# Fitting a minibinder to the strands of a bacterial Rieske domain

The surface covered by this binder was made mostly of β-strands, with exposed backbone edges, a hydrophobic patch, a tryptophan and several basic side chains. It belonged to the target, a bacterial Rieske 2Fe-2S domain-containing protein.

Target sequence: MGKSRENKRKPPREGRTITVGRAESVPVGRGATVKMKDGSEIALFNVGGQFHAIENFCPHKGYPIADSRLYGNIVECEHHGWRFDVRNGECYTKAGCSLERFDVAIEDGWIRITI

Starting minibinder, 67 residues: PPPRRFPAVDDDGDDVVAELMSLFESAEEVREYVRELARFLGLSPRRERRLRRRFLRAWREARRAAQ

Backbone model:
């Protein structure tokens, strides 16, 4: 088994906080990708000035969702229209396909994620 | 324009991810970002220099890949 995005879809829970960038760099209504050292990714969304973070991995085919269209708190994967609530990772399209959610805090304008 | 991708660093300044540096338009922007990040994290001058070197290397690589 080689290393692939499918083999590393969820970041390991390490109980640490990482600093990922300036809050001002992610406009309201937009997302951003956070790439981890192990190759896994977190999707970060700015919804009305509040930040939310979930796995950057649509369970359908493994496509990233950070660049997908937001409708309020709902991100829609552009490939097959799967919908997720960015606040908690809940999948509205198929039961049992929720994404892991990560705590996000803003400190002195810096985005901090607990993984 | 491509969405922003952010490198992730822990409180010691480790775990730099190179892929996302193409969004800075100049080396001076990279240096300023690292300086502010190091201040926020309370990094020693040695750790700040190491972080700056890694960020600049990553940024130059990202620029070459985009050319």
């Amino acid at each position: 088994m080689g290393k692939s995005r499918e083999n590393k879809r969820k970041p390991p829970r390490e109980g640490r906080t990482i600093t990922v960038g300036r809050a001002e760099s992610v406009p309201v209504g937009r997302g951003a990708t956070v790439k981890m050292k192990d190759g896994s990714e977190i999707a970060l969304f700015n919804v009305g000035g509040q930040f939310h973070a979930i796995e950057n991995f649509c369970p359908h085919k493994g496509y990233p969702i950070a660049d997908s269209r937001l409708y309020g708190n709902i991100v829609e994967c552009e490939h097959h229209g799967w919908r997720f609530d960015v606040r908690n990772g809940e999948c509205y399209t198929k039961a049992g396909c929720s994404l892991e959610r990560f705590d996000v805090a803003i400190e002195d304008g810096w985005i901090r994620i607990t993984i | 324009p491509p969405p922003r991708r952010f490198p992730a660093v822990d409180d010691d300044g480790d775990d730099v991810v190179a892929e996302l540096m193409s969004l800075f338009e100049s080396a001076e922007e990279v240096r300023e970002y690292v300086r502010e990040l190091a201040r926020f994290l309370g990094l020693s001058p040695r750790r700040e220099r190491r972080l700056r070197r890694r960020f600049l290397r990553a940024w130059r690589e990202a620029r070459r890949a985009a050319q």

At the start, the binder's first strand paired with the backbone of target Thr33, and the following loop paired with target Thr19. Its first helix rested against target Trp110. All structures and changes in binding described here were computed, and none was checked by measurement. Each design was made from the current lead, the best design up to that point, and compared with it.

## The binder's strand and first helix

Arg4 to Ile, against the starting design: predicted binding was much stronger. In the binder's strand, arginine had touched target Ser25 and hydrogen-bonded to its backbone. Isoleucine kept the pairing with target Thr33 but lay against Val26, Arg30 and Ala32, while binder Pro1 and Pro2 gained contacts with that arginine. A branched, nonpolar side chain probably suited this patch better than a positive charge. This design became the current lead.

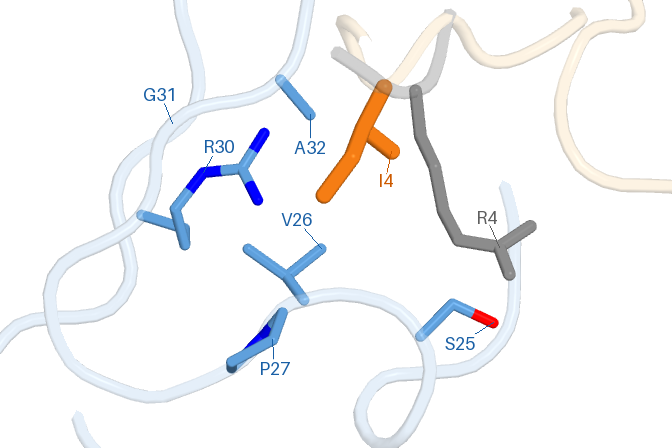
Arg4 to Ile near target Ser25, Val26, Arg30 and Ala32, with the old side chain gray, the new one orange and target residues blue. Throughout, dashed lines are the polar contacts of just the one model drawn; the text counts only contacts that most of the models share.

Carrying Glu36 to Leu, the binder was expected to attach less firmly. Both side chains only grazed target Trp110 from the first helix, so the added hydrophobicity bought no real packing there. The contacts did not explain the decline, and Glu36 stayed.

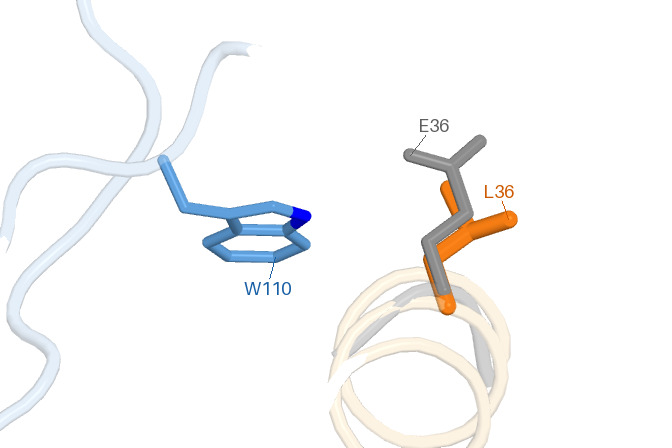
Glu36 to Leu beside target Trp110.

The Glu36 to Tyr design was modelled as a far worse binder than the current lead. Glutamate had only brushed target Trp110, yet with tyrosine the binder could not be placed reliably. Added bulk or the lost negative charge may have been responsible, and the edit was dropped.

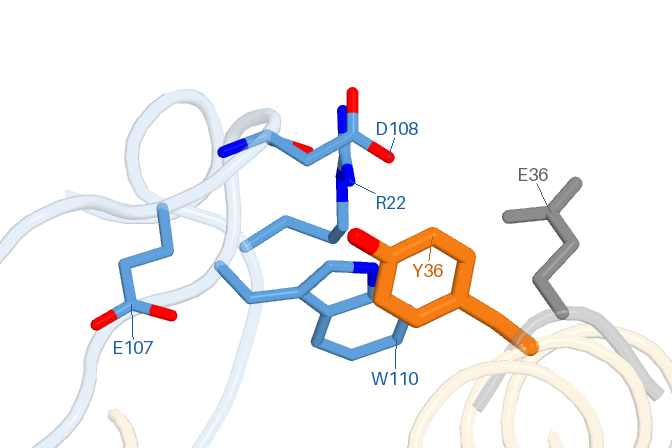
Glu36 to Tyr, laid onto the earlier design's pose, near target Arg22, Glu107, Asp108 and Trp110.

## The loop and the hydrophobic patch

Val17 to Ser improved predicted affinity and was kept. Valine in the binder's loop had leaned on target Lys35, Met36 and Lys37, which serine scarcely reached. Elsewhere, binder Arg5 gained a hydrogen bond to target Thr33 and a salt bridge to Asp67, while binder Asp15 traded a salt bridge with target Arg16 for a backbone hydrogen bond to Lys37. The smaller residue perhaps let its surroundings settle differently.

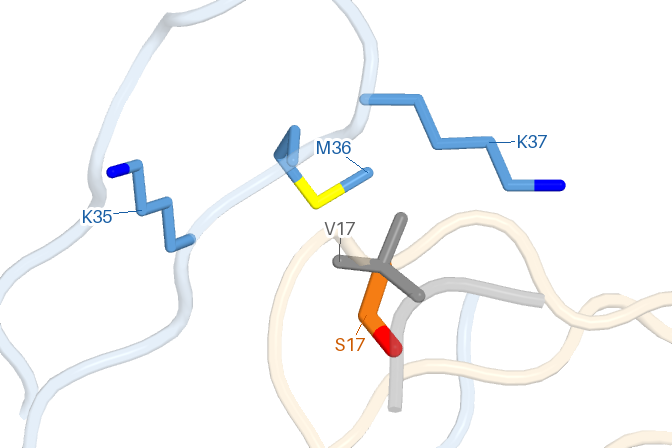
Val17 to Ser beside target Lys35, Met36 and Lys37.

With Phe6 to Leu built in, the binder was a tighter partner in the prediction. From the binder's strand, the ring had touched a broad patch including target Val20, Val26, Ala32 and Leu44. Leucine met Val20, Ala32 and Val34 and preserved the pairing with Thr33. Fit apparently mattered more than reach, and Leu6 joined the current lead.

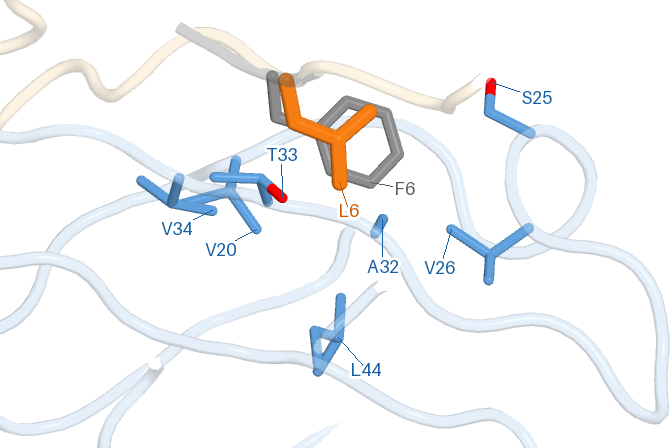
Phe6 to Leu among target Val20, Val26, Ala32, Val34 and Leu44.

## The loop and helix along the target's strands

Asp11 to Ala, Glu36 to Asn and Phe40 to Met, against the current lead: predicted binding was much weaker, and no dependable bound arrangement emerged. Asp11 had formed a salt bridge with target Arg112, Glu36 had touched Trp110, and Phe40 had covered both along with Glu107 and Asp108. Removing two acids and a ring plausibly undermined this region, but no single edit could be blamed. All were discarded.

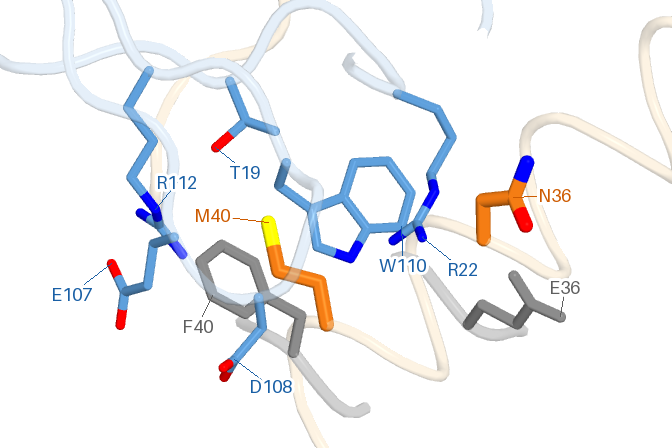
Phe40 to Met and Glu36 to Asn near target Glu107, Asp108, Trp110 and Arg112.

Carrying Val9 to Asn, the binder was predicted to hold far less firmly. Valine in the loop had paired with target Thr19 through backbone atoms, and the variant had no trustworthy placement. β-branched residues favor an extended backbone, so valine may have held the shape needed for pairing. It was retained.

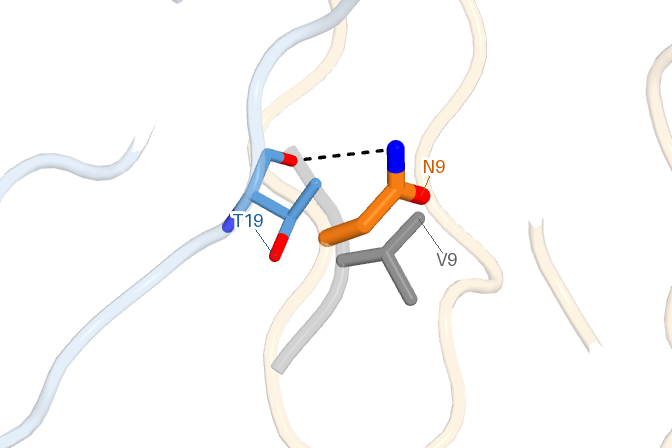
Val9 to Asn beside target Thr19.

The Pro7 to Leu design was computed to be a much worse binder than the current lead. Either loop residue only skimmed the target around Thr19 and Val20, but binder Ala18 lost its packing against target Lys35, as did binder Tyr33 against target Gly21. Proline, which stayed, may have organized the interface by stiffening the chain.

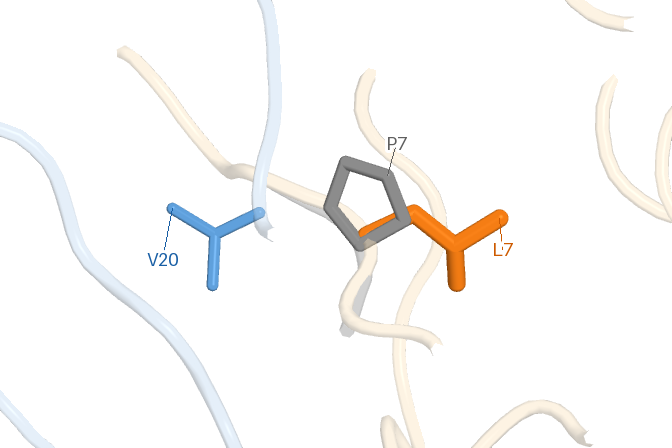
Pro7 to Leu beside target Val20.

Together, Glu19 to Gly, Leu20 to Gly and Glu36 to Asp raised the expected affinity. In the binder's loop, position 19 gave up a salt bridge with target Lys35, and position 20 had no persistent contact before or after. Asp36 touched target Trp110 as glutamate had. These contacts did not account for the gain, although glycines can relieve loop strain. All three edits were carried forward.

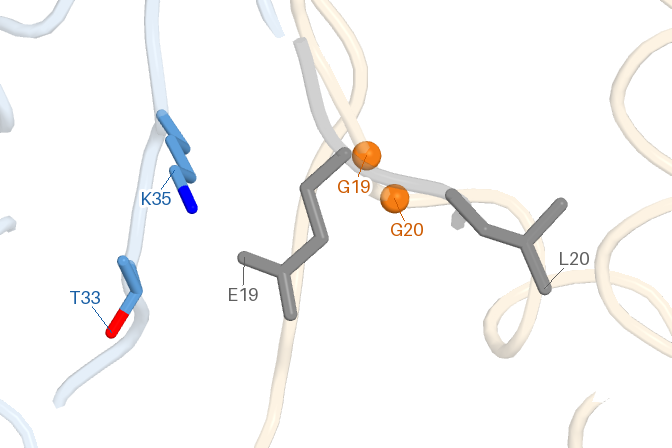
Glu19 to Gly and Leu20 to Gly near target Thr33 and Lys35.

With Asp15 to Ser introduced, the binder was modelled as an essentially unchanged partner. This loop position hydrogen-bonded to target Lys37 through its backbone, which serine supplied equally well. The current lead kept Asp15.

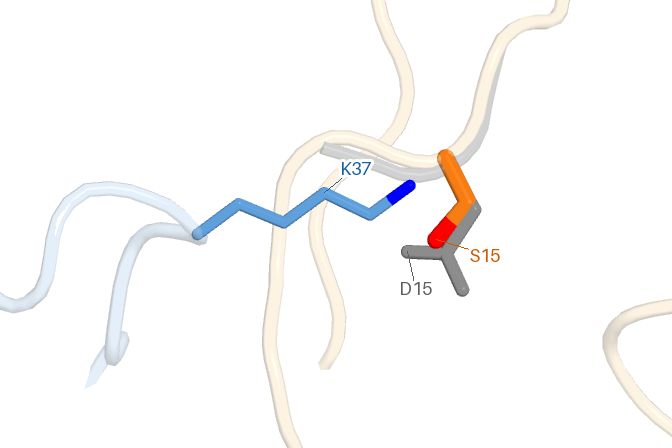
Asp15 to Ser beside target Lys37.

## The helix over the target's tryptophan

Asp36 to Glu, against the current lead: predicted binding was about equivalent. Both acids rested on target Trp110, and Asp36 stayed. Because this reversal changed so little, the earlier gain from three edits probably came from one or both glycines.

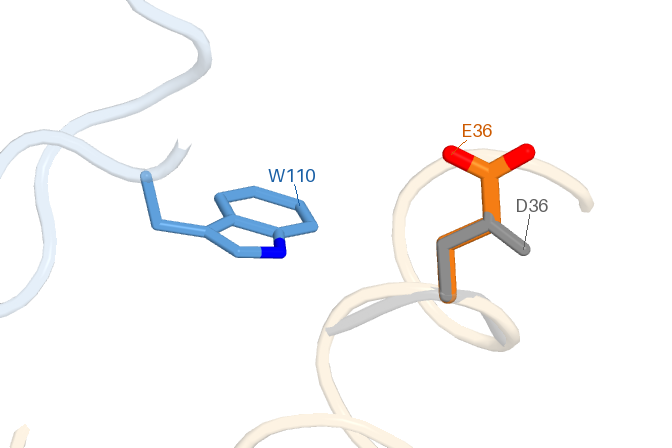
Asp36 to Glu beside target Trp110.

Carrying Phe40 to Tyr, the binder was expected to attach about as firmly as before. The ring still covered target Glu107, Asp108, Trp110 and Arg112, and tyrosine added hydrogen bonds to Glu107 and Arg112. Those bonds may only have repaid the cost of stripping water from the polar groups. Phe40 remained.

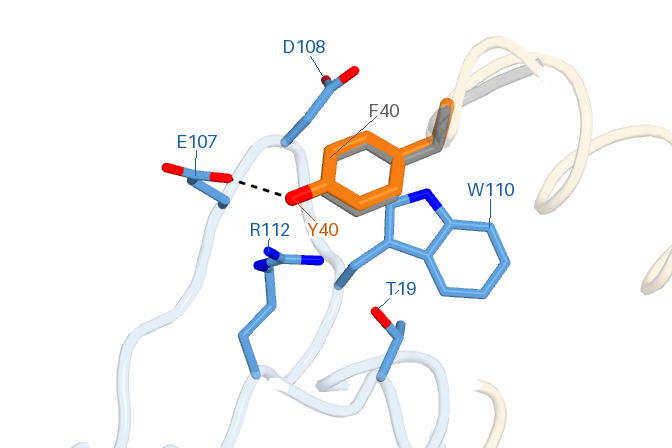
Phe40 to Tyr among target Glu107, Asp108, Trp110 and Arg112.

## The amino-terminal segment and its neighbors

The Pro1 to Gln design was predicted to be about as good a binder as the current lead. Glutamine at the binder's tip stayed against target Arg30 and added a hydrogen bond to it, while binder Ile4 lost touch with target Val26. The effects may have cancelled, and the edit was not adopted.

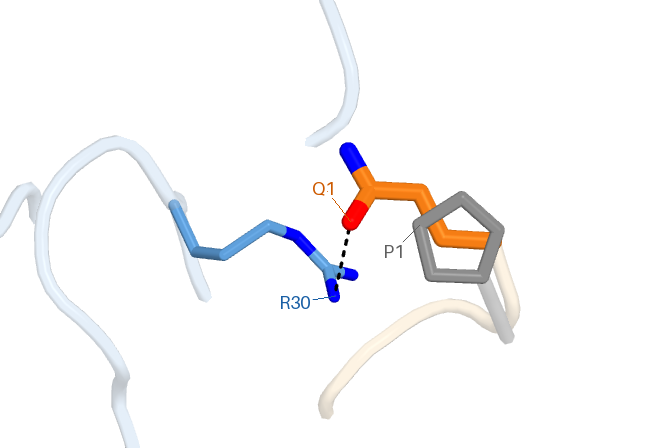
Pro1 to Gln beside target Arg30.

In combination, Pro1 to Glu, Ala8 to Leu and Phe40 to Asn weakened computed affinity. Glu1 formed a salt bridge with target Arg30, and Leu8 settled against target Ile18, Val34 and Met36, which alanine had hardly reached. Asn40 still touched target Trp110 and hydrogen-bonded to Arg112, but lacked the ring's wider packing, and binder Asp11 lost its salt bridge to Arg112. The losses seemingly outweighed the gains, though the edits were not separated. None was kept.

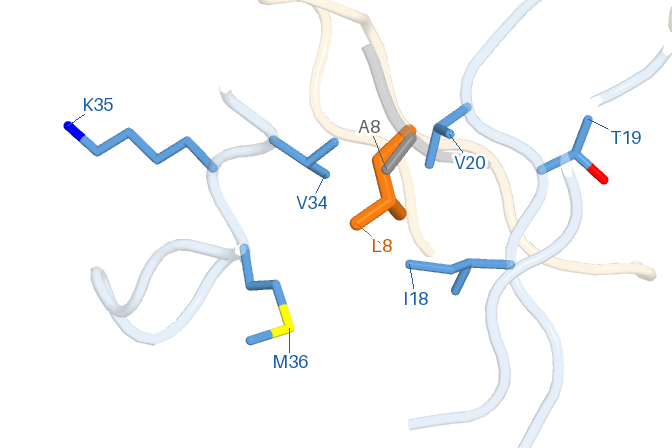
Ala8 to Leu near target Ile18, Val34 and Met36.

With Val9 to Met built in, the binder was a looser partner in the model. Backbone pairing with target Thr19 survived, but binder Ile4 left target Val26 and binder Tyr33 lost its hydrogen bond to the backbone of target Gly21. The result was again consistent with a preference for β-branching here, and valine stayed.

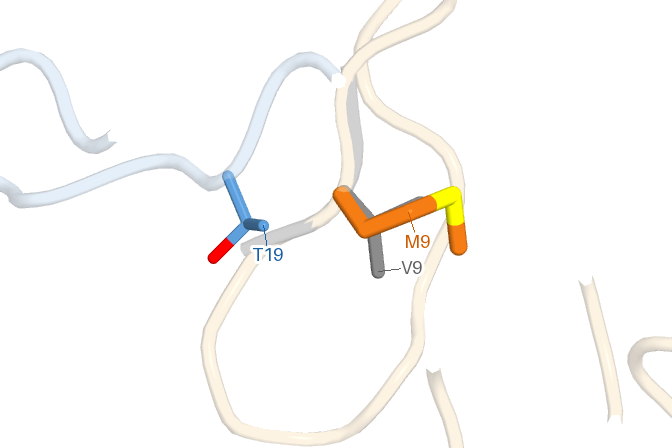
Val9 to Met beside target Thr19.

Ile4 to Tyr, Val9 to His and Phe40 to Trp, against the current lead: predicted binding was much weaker. Tyr4 exchanged target Val26 and Arg30 for Ser25 and Pro27, and binder Pro2 lost its hydrogen bond to Arg30. His9 kept the pairing with target Thr19, while Trp40 lacked phenylalanine's contact with target Arg112. The larger side chains may have fitted poorly, but their separate effects were unknown. The design was set aside.

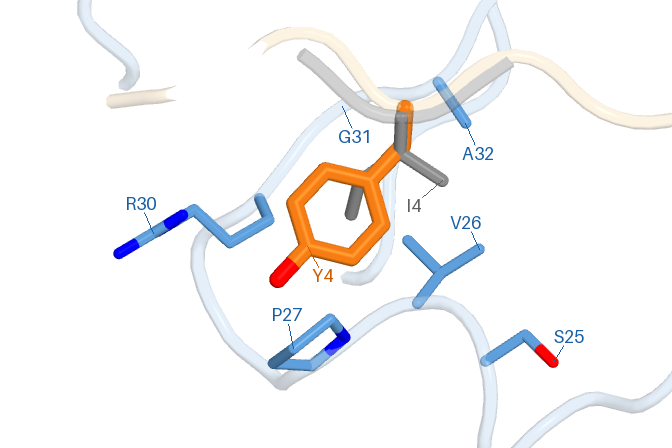
Ile4 to Tyr near target Ser25, Val26, Pro27, Arg30 and Ala32.

## The whole interface

The best design overall carried Arg4 to Ile, Phe6 to Leu, Val17 to Ser, Glu19 to Gly, Leu20 to Gly and Glu36 to Asp. It was predicted to bind far better than the starting design, and its interface was modelled with confidence.

Final sequence: PPPIRLPAVDDDGDDVSAGGMSLFESAEEVREYVRDLARFLGLSPRRERRLRRRFLRAWREARRAAQ

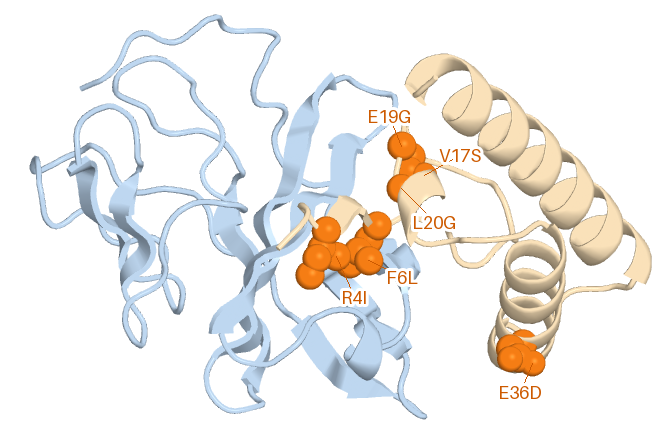
The final complex, with the target pale blue, the binder pale orange and side chains that differ from the start shown as orange spheres.

The predictions favored a binder that paired its backbone with target Thr33 and Thr19 and placed medium-sized aliphatic side chains, Ile4 and Leu6, on the patch around target Val20, Val26, Ala32 and Val34. They favored keeping binder Pro7 and Val9, probably for backbone shape. Farther along the loop they preferred small residues: serine at 17 and, tested only as a pair, glycines at 19 and 20.

Around target Trp110, where binder Tyr33 and Leu37 also lay, the predictions favored an acid at binder position 36 and phenylalanine or tyrosine at 40. Salt bridges from binder Arg5, Asp10 and Asp11 to target Asp67, Arg16 and Arg112, respectively, completed the modelled interface, although none was tested alone.

The predictions argued against arginine at binder position 4, leucine or tyrosine at 36, and the tested replacements of Pro7 and Val9. Extra hydrogen bonds from positions 1 and 40 brought no clear predicted benefit, so an added contact was not in itself a reason to keep an edit.